How can a small protein grip a surface crowded with charged side chains that are already well solvated by water? That is the problem posed by this site on bacterial adenosylmethionine decarboxylase, where a helix, a loop and a strand lie side by side. Our binder is a nanobody. Every structure here is a prediction, and every effect on binding is computed from those models rather than measured.

The target sequence: MGASIQPRTSSAPAAVKAKGFHVILDIAGVPAQVCEDDKGILDLLVRAATEAGTNVINSCRYHFGHNSPPGCTCFVMLDESHISAHSYADLGLLAIDVFTCGDTAESKADVITEIICKWLPDVDIRVSRLPRFVLPPGGA

The starting nanobody: QVQLVESGGGLVQAGGSLRLSCAASGSISDIFAMGWYRQAPGKQRELVAAIYITGSINYADSVKGRFTLSRDNAKNTVYLQMNSLKPEDTAVYYCNVIGDRRYWGQGTQVTVSS

Modelled complex:
Amino acid sequence: MGASIQPRTSSAPAAVKAKGFHVILDIAGVPAQVCEDDKGILDLLVRAATEAGTNVINSCRYHFGHNSPPGCTCFVMLDESHISAHSYADLGLLAIDVFTCGDTAESKADVITEIICKWLPDVDIRVSRLPRFVLPPGGA
Amino acid sequence: QVQLVESGGGLVQAGGSLRLSCAASGSISDIFAMGWYRQAPGKQRELVAAIYITGSINYADSVKGRFTLSRDNAKNTVYLQMNSLKPEDTAVYYCNVIGDRRYWGQGTQVTVSS
Repeated sequence: MGASIQPRTSSAPAAVKAKGFHVILDIAGVPAQVCEDDKGILDLLVRAATEAGTNVINSCRYHFGHNSPPGCTCFVMLDESHISAHSYADLGLLAIDVFTCGDTAESKADVITEIICKWLPDVDIRVSRLPRFVLPPGGA
Repeated sequence: QVQLVESGGGLVQAGGSLRLSCAASGSISDIFAMGWYRQAPGKQRELVAAIYITGSINYADSVKGRFTLSRDNAKNTVYLQMNSLKPEDTAVYYCNVIGDRRYWGQGTQVTVSS
């Protein structure tokens, strides 16, 4: 094995259809004030969902109490989908997951991810794109 | 690992043009975004332009109408056409790619003299 990793996408093999699509974002170098801003994070996620054409059903946010590590968690309930976020303000980390369904699942998740990337253009970000419920072709 | 090869920088008179290119190679899965950042001496690195997997392009306000980002997907290469260059465009320009993580090029110097 050389110094390069050959591409192995997290996508389904050819001829296999996925039931849903997940984008996992591991974000580092996030300022602590952004990590603790549960309202700001939730507002961004709701806007991203709306711009991607998903339907927001409900949303919630929670700023962690004094008995927890500093940060927040946010959840956006979408029609047949969801977005969540969890921050670690002391470490400058923000974990986001985007789960979408249906024929346009991948494109909707990619638009949501793009909006998040534009929101935080200078951070370190790892993007994992995962088809969900991948079944082998002709499988049992 | 993704390897980024930048080219096209140099010295140019104000009002002139340059074209930067960045080719991504190595173990490339899905490339989510490609683009350019720049950093002038004593300043923070800033986004110049990025093209996303969706096909949309985001430009910094300071370069809109003067710079054009384009992509050759077959070559995993992004180009930045820089027209009507100004002395304030002087900076090191870094290619940036988001795939499984964010990758940075080594940078290419652009110097715009008055």

Residues are numbered sequentially along each chain, without an antibody scheme. All changes are in the nanobody, and each variant is built on the current lead, initially the starting design.

Tyr52, in the nanobody's CDR2, rests against Glu114 and Lys118 of the target helix. Would Y52N be a gain or a loss for predicted binding? A large loss. The variant cannot be placed reliably on the target, probably because a small amide cannot replace the broad ring lying along those long side chains.

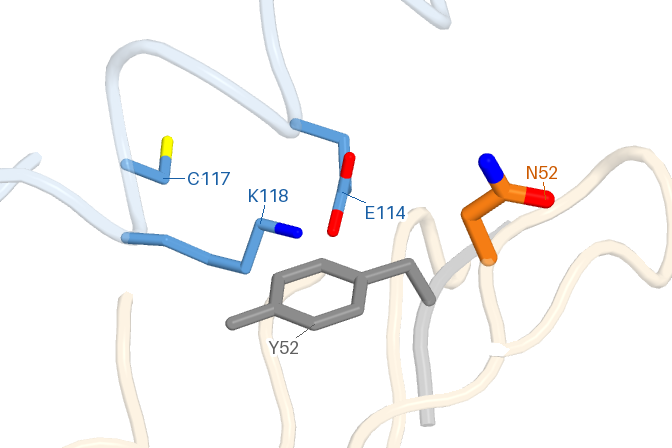
Y52N beside target Glu114, Cys117 and Lys118, with the old side chain gray, the new one orange and target residues blue. Dashes in these pictures mark polar contacts in a single prediction; the description keeps to bonds found in a majority of the models.

Also in CDR2, Ile53 touches target Asp110, and Ser56 hydrogen-bonds to target Glu114. Will the target be bound less tightly after I53V+S56T? Yes, far less tightly, the models predict. No dependable arrangement emerges. Both changes look conservative, and we cannot tell which does the damage.

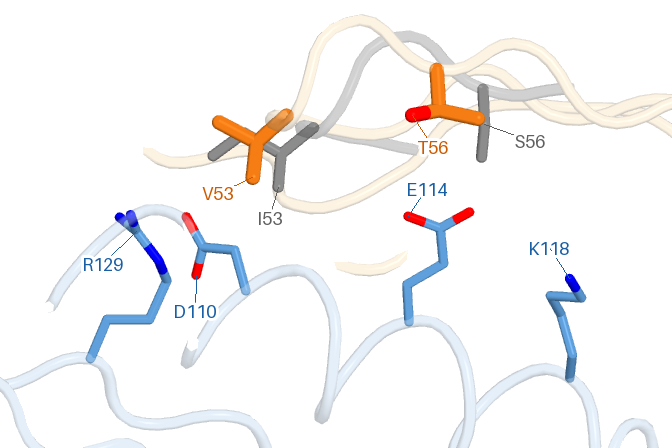
I53V+S56T with target Asp110, Glu114, Lys118 and Arg129.

S56T+I98S alters the same serine along with CDR3's Ile98, which lies against target Ile125. Does it compromise binding relative to the current lead? Yes, severely in the prediction. Thr56 touches target Glu114 without the hydrogen bond, and Ser98 finds no steady partner. The nanobody shifts, and its Arg102 loses a backbone hydrogen bond to target Ile125. Removing a hydrophobic support may contribute, though neither change is tested alone.

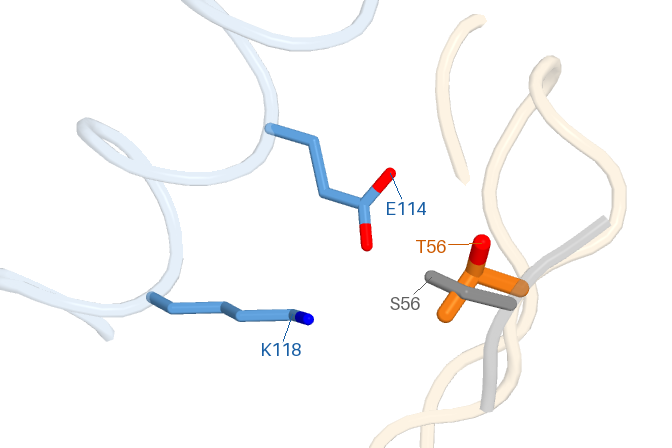
S56T with target Glu114 and Lys118.

Asn58 in CDR2 leans on target Lys118. Can you say whether the nanobody attaches better after N58R? No, it is predicted to attach much less well. Arg58 only grazes the lysine, the pose moves, and the binder's Ile98 leaves target Ile125. Repulsion between the positive side chains is a plausible cause.

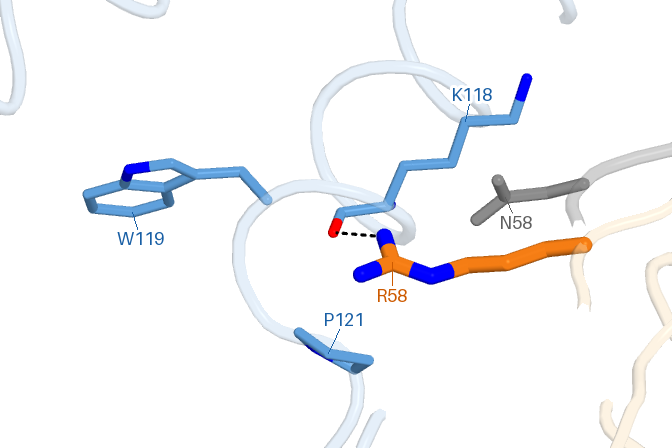
N58R with target Lys118, Trp119 and Pro121.

T54V+N58G replaces that asparagine and CDR2's Thr54, which touches target Asp110 and Val111 and hydrogen-bonds to target Glu114. True or false: this variant and the current lead bind about equally? False; predicted binding is far worse. The models settle on no clear complex. Valine has threonine's shape without its hydroxyl, and glycine loosens the backbone, so either could be responsible.

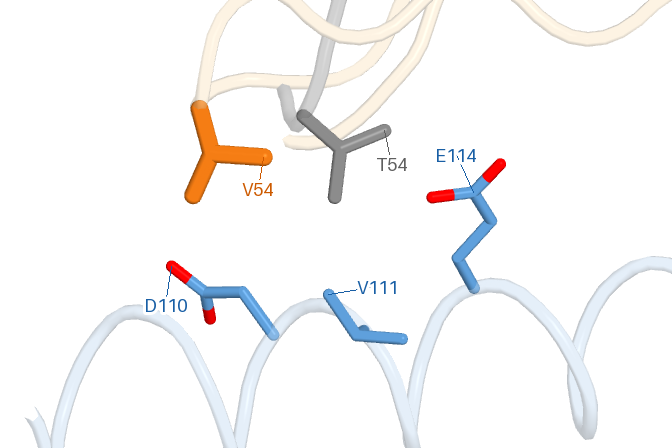
T54V with target Asp110, Val111 and Glu114.

S27G+T54Y changes the same helix-facing threonine, plus CDR1's Ser27, which has no steady target contact. Should we expect a gain or a loss? A heavy predicted loss. No trustworthy pose results. Tyrosine may be too bulky so near the helix, although an effect of glycine on CDR1 cannot be excluded.

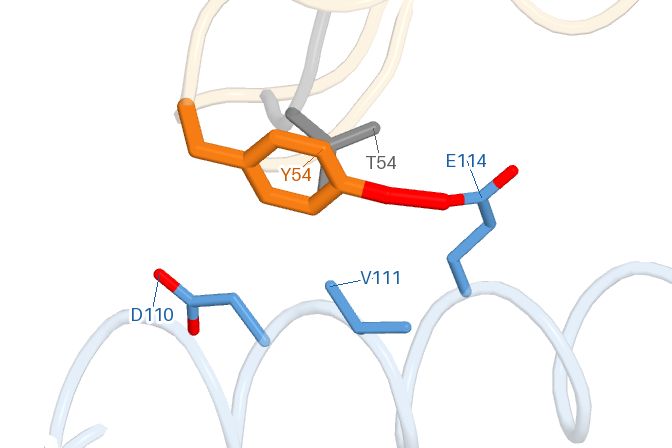
T54Y with target Asp110, Val111 and Glu114.

CDR3's Arg102 hydrogen-bonds to the backbone of target Pro121 and Val123, and both touches and pairs backbones with target Ile125. Y52R+R102H replaces it along with the ring over target Glu114 and Lys118. Will the grip be looser? Yes, the computed grip is much looser. The nanobody's position becomes uncertain, perhaps because its holds on helix and loop are disturbed together.

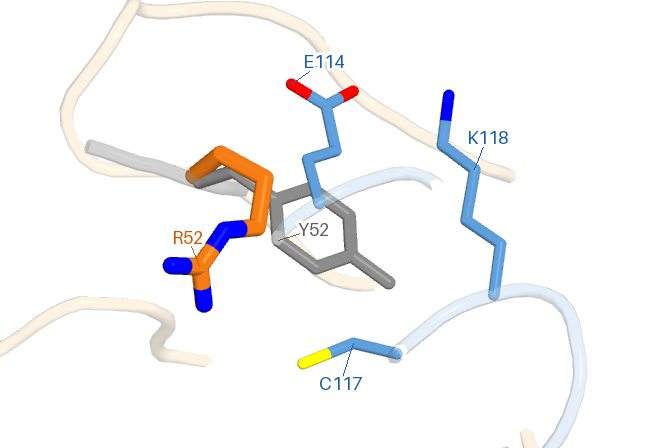
Y52R, laid onto the earlier design's pose, with target Glu114, Cys117 and Lys118.

Asp100 in CDR3 makes a backbone-to-backbone hydrogen bond with target Val127. Does D100M compromise predicted binding? Yes, it does. Met100 only brushes target Arg126 and Val127, and the backbone bond disappears, as does the one between binder Arg102 and target Ile125. A side chain can apparently influence loop shape even where the backbone does the binding.

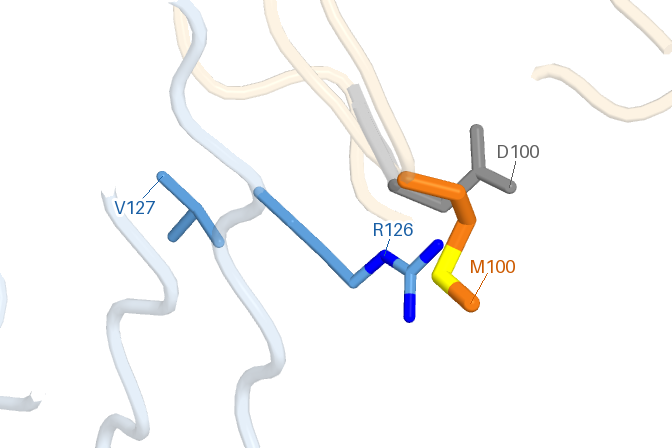
D100M with target Arg126 and Val127.

CDR1's Phe32 sits against target Asp110, Thr113, Glu114 and Cys117, while CDR3's Gly99 scarcely reaches target Val127. Would you say the nanobody attaches better after F32Y+G99Y? Yes, it is predicted to attach better, and this becomes the current lead. Tyr32 hydrogen-bonds to target Asp110 and Arg129 and contacts target Thr113 and Val127, bridging helix and strand. Tyr99 remains marginal.

Nearby contacts adjust: binder Ile98 now meets target Cys117, and binder Thr54 trades its packing against target Asp110 and Val111 for a backbone hydrogen bond to target Glu114. Tyr32's hydroxyl is an attractive explanation, since it offers polar neighbors a partner while preserving the ring, but the changes arrive together and neither can claim the credit.

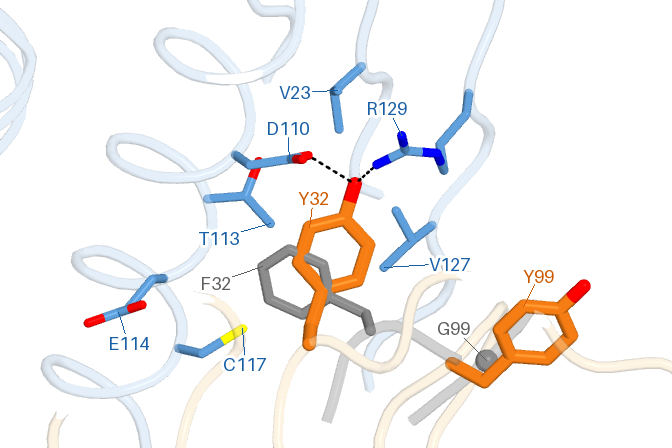
F32Y+G99Y with target Asp110, Thr113, Glu114, Cys117, Val127 and Arg129.

R102I changes only the arginine that bonds to the backbone of target Pro121, Val123 and Ile125. True or false: binding stays about equal? False; it is computed to be far worse. No convincing complex forms. Isoleucine has no side-chain donors for backbone carbonyls, and its branched shape may also disturb CDR3.

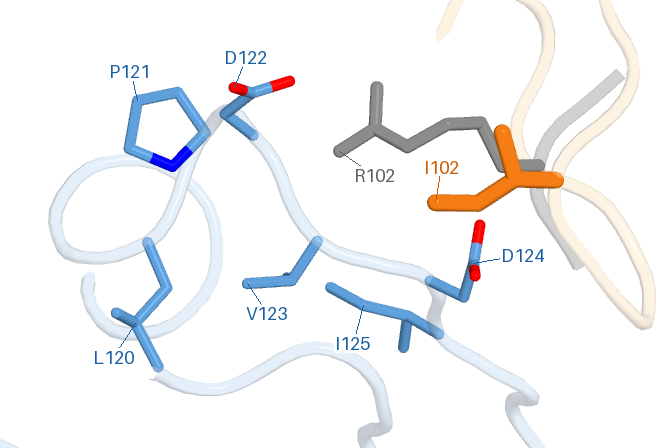
R102I with the target stretch from Leu120 to Ile125.

CDR1's Asp30 forms a salt bridge with target Arg129 but, in the current lead, also lies near the negative target Glu106. Would D30Y be a gain or a loss? A predicted gain, and the change is carried forward. Tyr30 lies against target Arg129. An aromatic face suits arginine, and removing the repulsion from the glutamate probably helps repay the lost salt bridge.

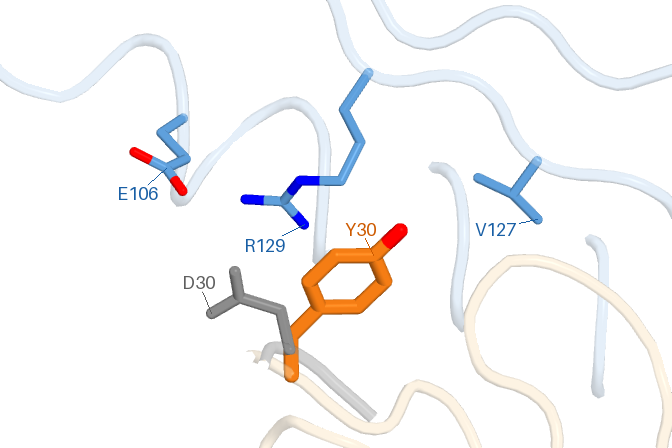
D30Y with target Glu106, Val127 and Arg129.

Binder Thr54 now hydrogen-bonds to target Glu114 through both side chain and backbone, while CDR3's Arg101 touches target Arg126 despite their like charges. Will the target be held less tightly after T54I+R101H? Yes, far less tightly by prediction. Ile54 touches target Val111 and Glu114 but keeps only the backbone bond, and binder Ile53 loses its own hold on that glutamate. His101 still meets target Arg126. The missing hydroxyl is the likelier culprit, though it is not isolated.

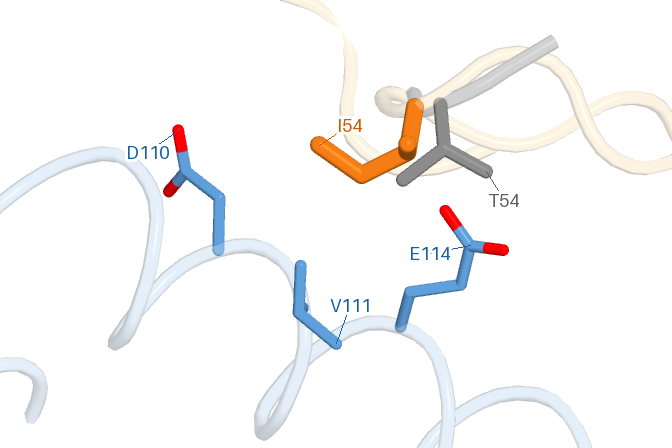
T54I with target Asp110, Val111 and Glu114.

In the current lead, Tyr52 covers target Glu114, Cys117 and Lys118. Does Y52H compromise binding? Yes, modelled binding weakens. His52 still contacts target Glu114 and Lys118 but misses the cysteine, and binder Ile53 loses its backbone hydrogen bond to the glutamate. A smaller ring seems to do only part of tyrosine's job, which fits the larger loss with asparagine.

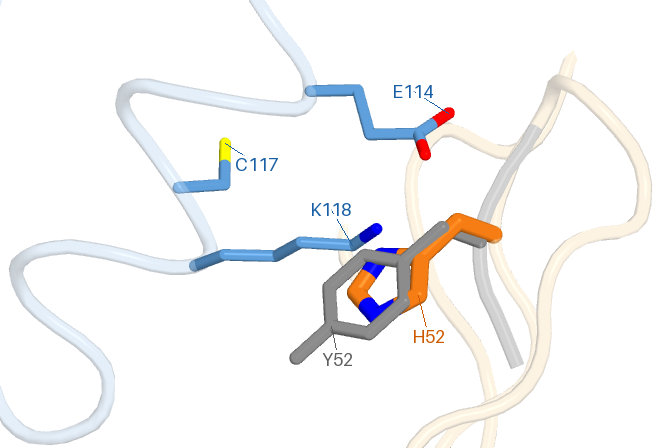
Y52H with target Glu114, Cys117 and Lys118.

Binder Asn58 now only skims target Lys118, and binder Arg101 still adjoins target Arg126. Can you say whether N58D+R101Y attaches better? No, it is expected to attach less well. Asp58 hardly engages the lysine, while Tyr101 rests on target Arg126. Framework Arg45 gains a salt bridge with target Asp122, but binder Ile53 loses contact with target Glu114, which may outweigh the better-matched charges.

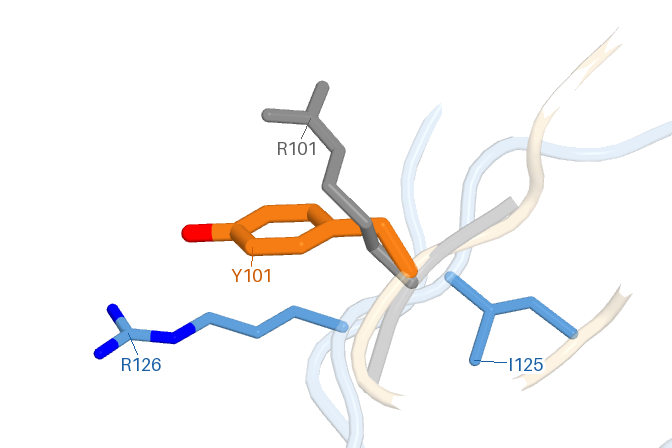
R101Y with target Ile125 and Arg126.

Y32K+Y52K replaces the tyrosine bridging target Asp110 and Arg129 and the one covering target Glu114, Cys117 and Lys118. True or false: this binds about as well as the current lead? False; the prediction is far worse. The nanobody finds no well-defined position. Lysines might complement the helix's acids, but they probably cannot replace the rings' packing, and positive target residues lie close by.

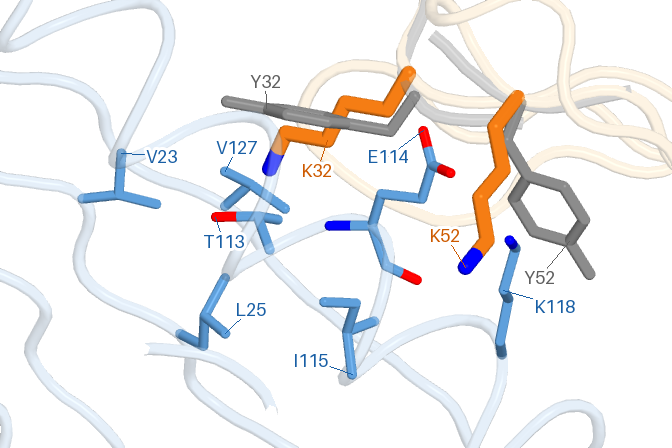
Y32K+Y52K, laid onto the earlier design's pose, with target Thr113, Glu114, Lys118 and Val127.

Binder Tyr30 rests on target Arg129, and binder Ser56 now hydrogen-bonds to target Glu114 and Lys118. Is Y30S+S56G a gain or a loss? A large computed loss. Ser30 scarcely reaches the arginine, Gly56 makes no lasting contact, and binder Ile53 again lets go of target Glu114. Trimming both side chains presumably removes support from strand and helix at once.

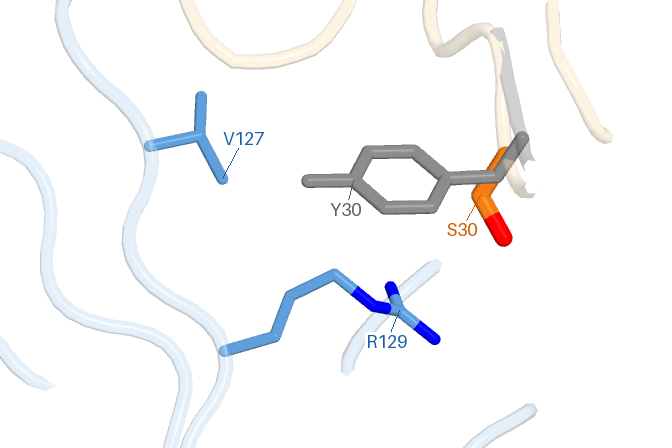
Y30S with target Val127 and Arg129.

D100W returns to the aspartate whose backbone pairs with target Val127. Will binding be less tight? Yes, less tight in the models. Trp100 keeps the backbone hydrogen bond, so the contacts do not explain this result.

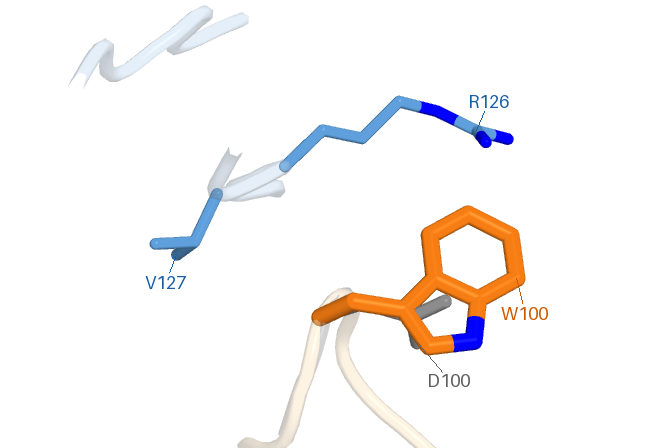
D100W with target Arg126 and Val127.

S56D puts an acid in place of the serine bonded to target Glu114 and Lys118. Does it compromise binding? No, its predicted binding roughly matches that of the current lead, which is retained. Asp56 forms a salt bridge with target Lys118 but sits close to target Glu114, so attraction and repulsion plausibly cancel.

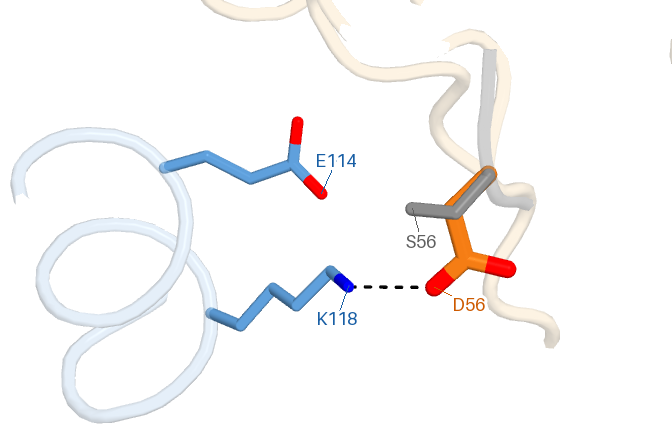
S56D with target Glu114 and Lys118.

The best design overall is therefore D30Y+F32Y+G99Y, with a confidently modelled interface and far better predicted binding than the start.

Its sequence: QVQLVESGGGLVQAGGSLRLSCAASGSISYIYAMGWYRQAPGKQRELVAAIYITGSINYADSVKGRFTLSRDNAKNTVYLQMNSLKPEDTAVYYCNVIYDRRYWGQGTQVTVSS

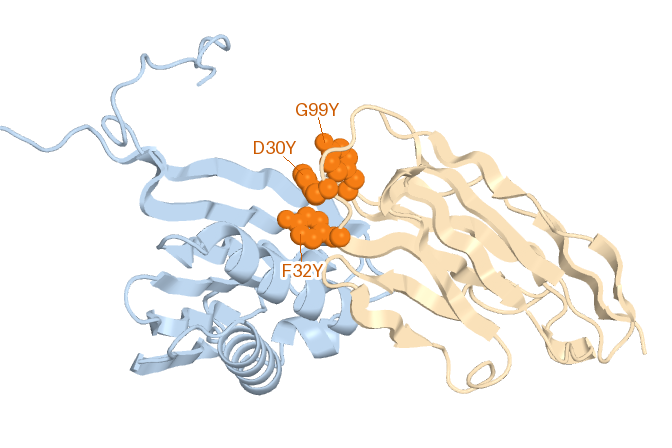
The whole final complex, with the target pale blue, the nanobody pale orange and the side chains of D30Y+F32Y+G99Y as orange spheres.

What, then, does this target want from a binder? The predictions favor aromatic rings against its charged surface: Tyr30 on target Arg129, Tyr32 linking target Asp110 and Arg129, and Tyr52 across target Glu114, Cys117 and Lys118. Tyr99 accompanies Tyr32 with no separately established role. Around target Glu114, they favor keeping the binder's Ile53 and Thr54, with serine or aspartate at position 56. Along the target's strand and loop, they favor a CDR3 that retains hydrophobic Ile98, the backbone pairing of Asp100 and the hydrogen-bond donors of Arg102, with framework Tyr37 meeting target Pro121.

They disfavor shrinking the binder's ring at 52, placing arginine at 58, or putting large hydrophobic side chains at 100 or 102. Paired changes also caution against replacing Thr54 or exchanging the tyrosines at 32 and 52 for lysines. Because acids and bases sit side by side here, the predictions favor close packing and well-placed hydrogen bonds over simple charge matching.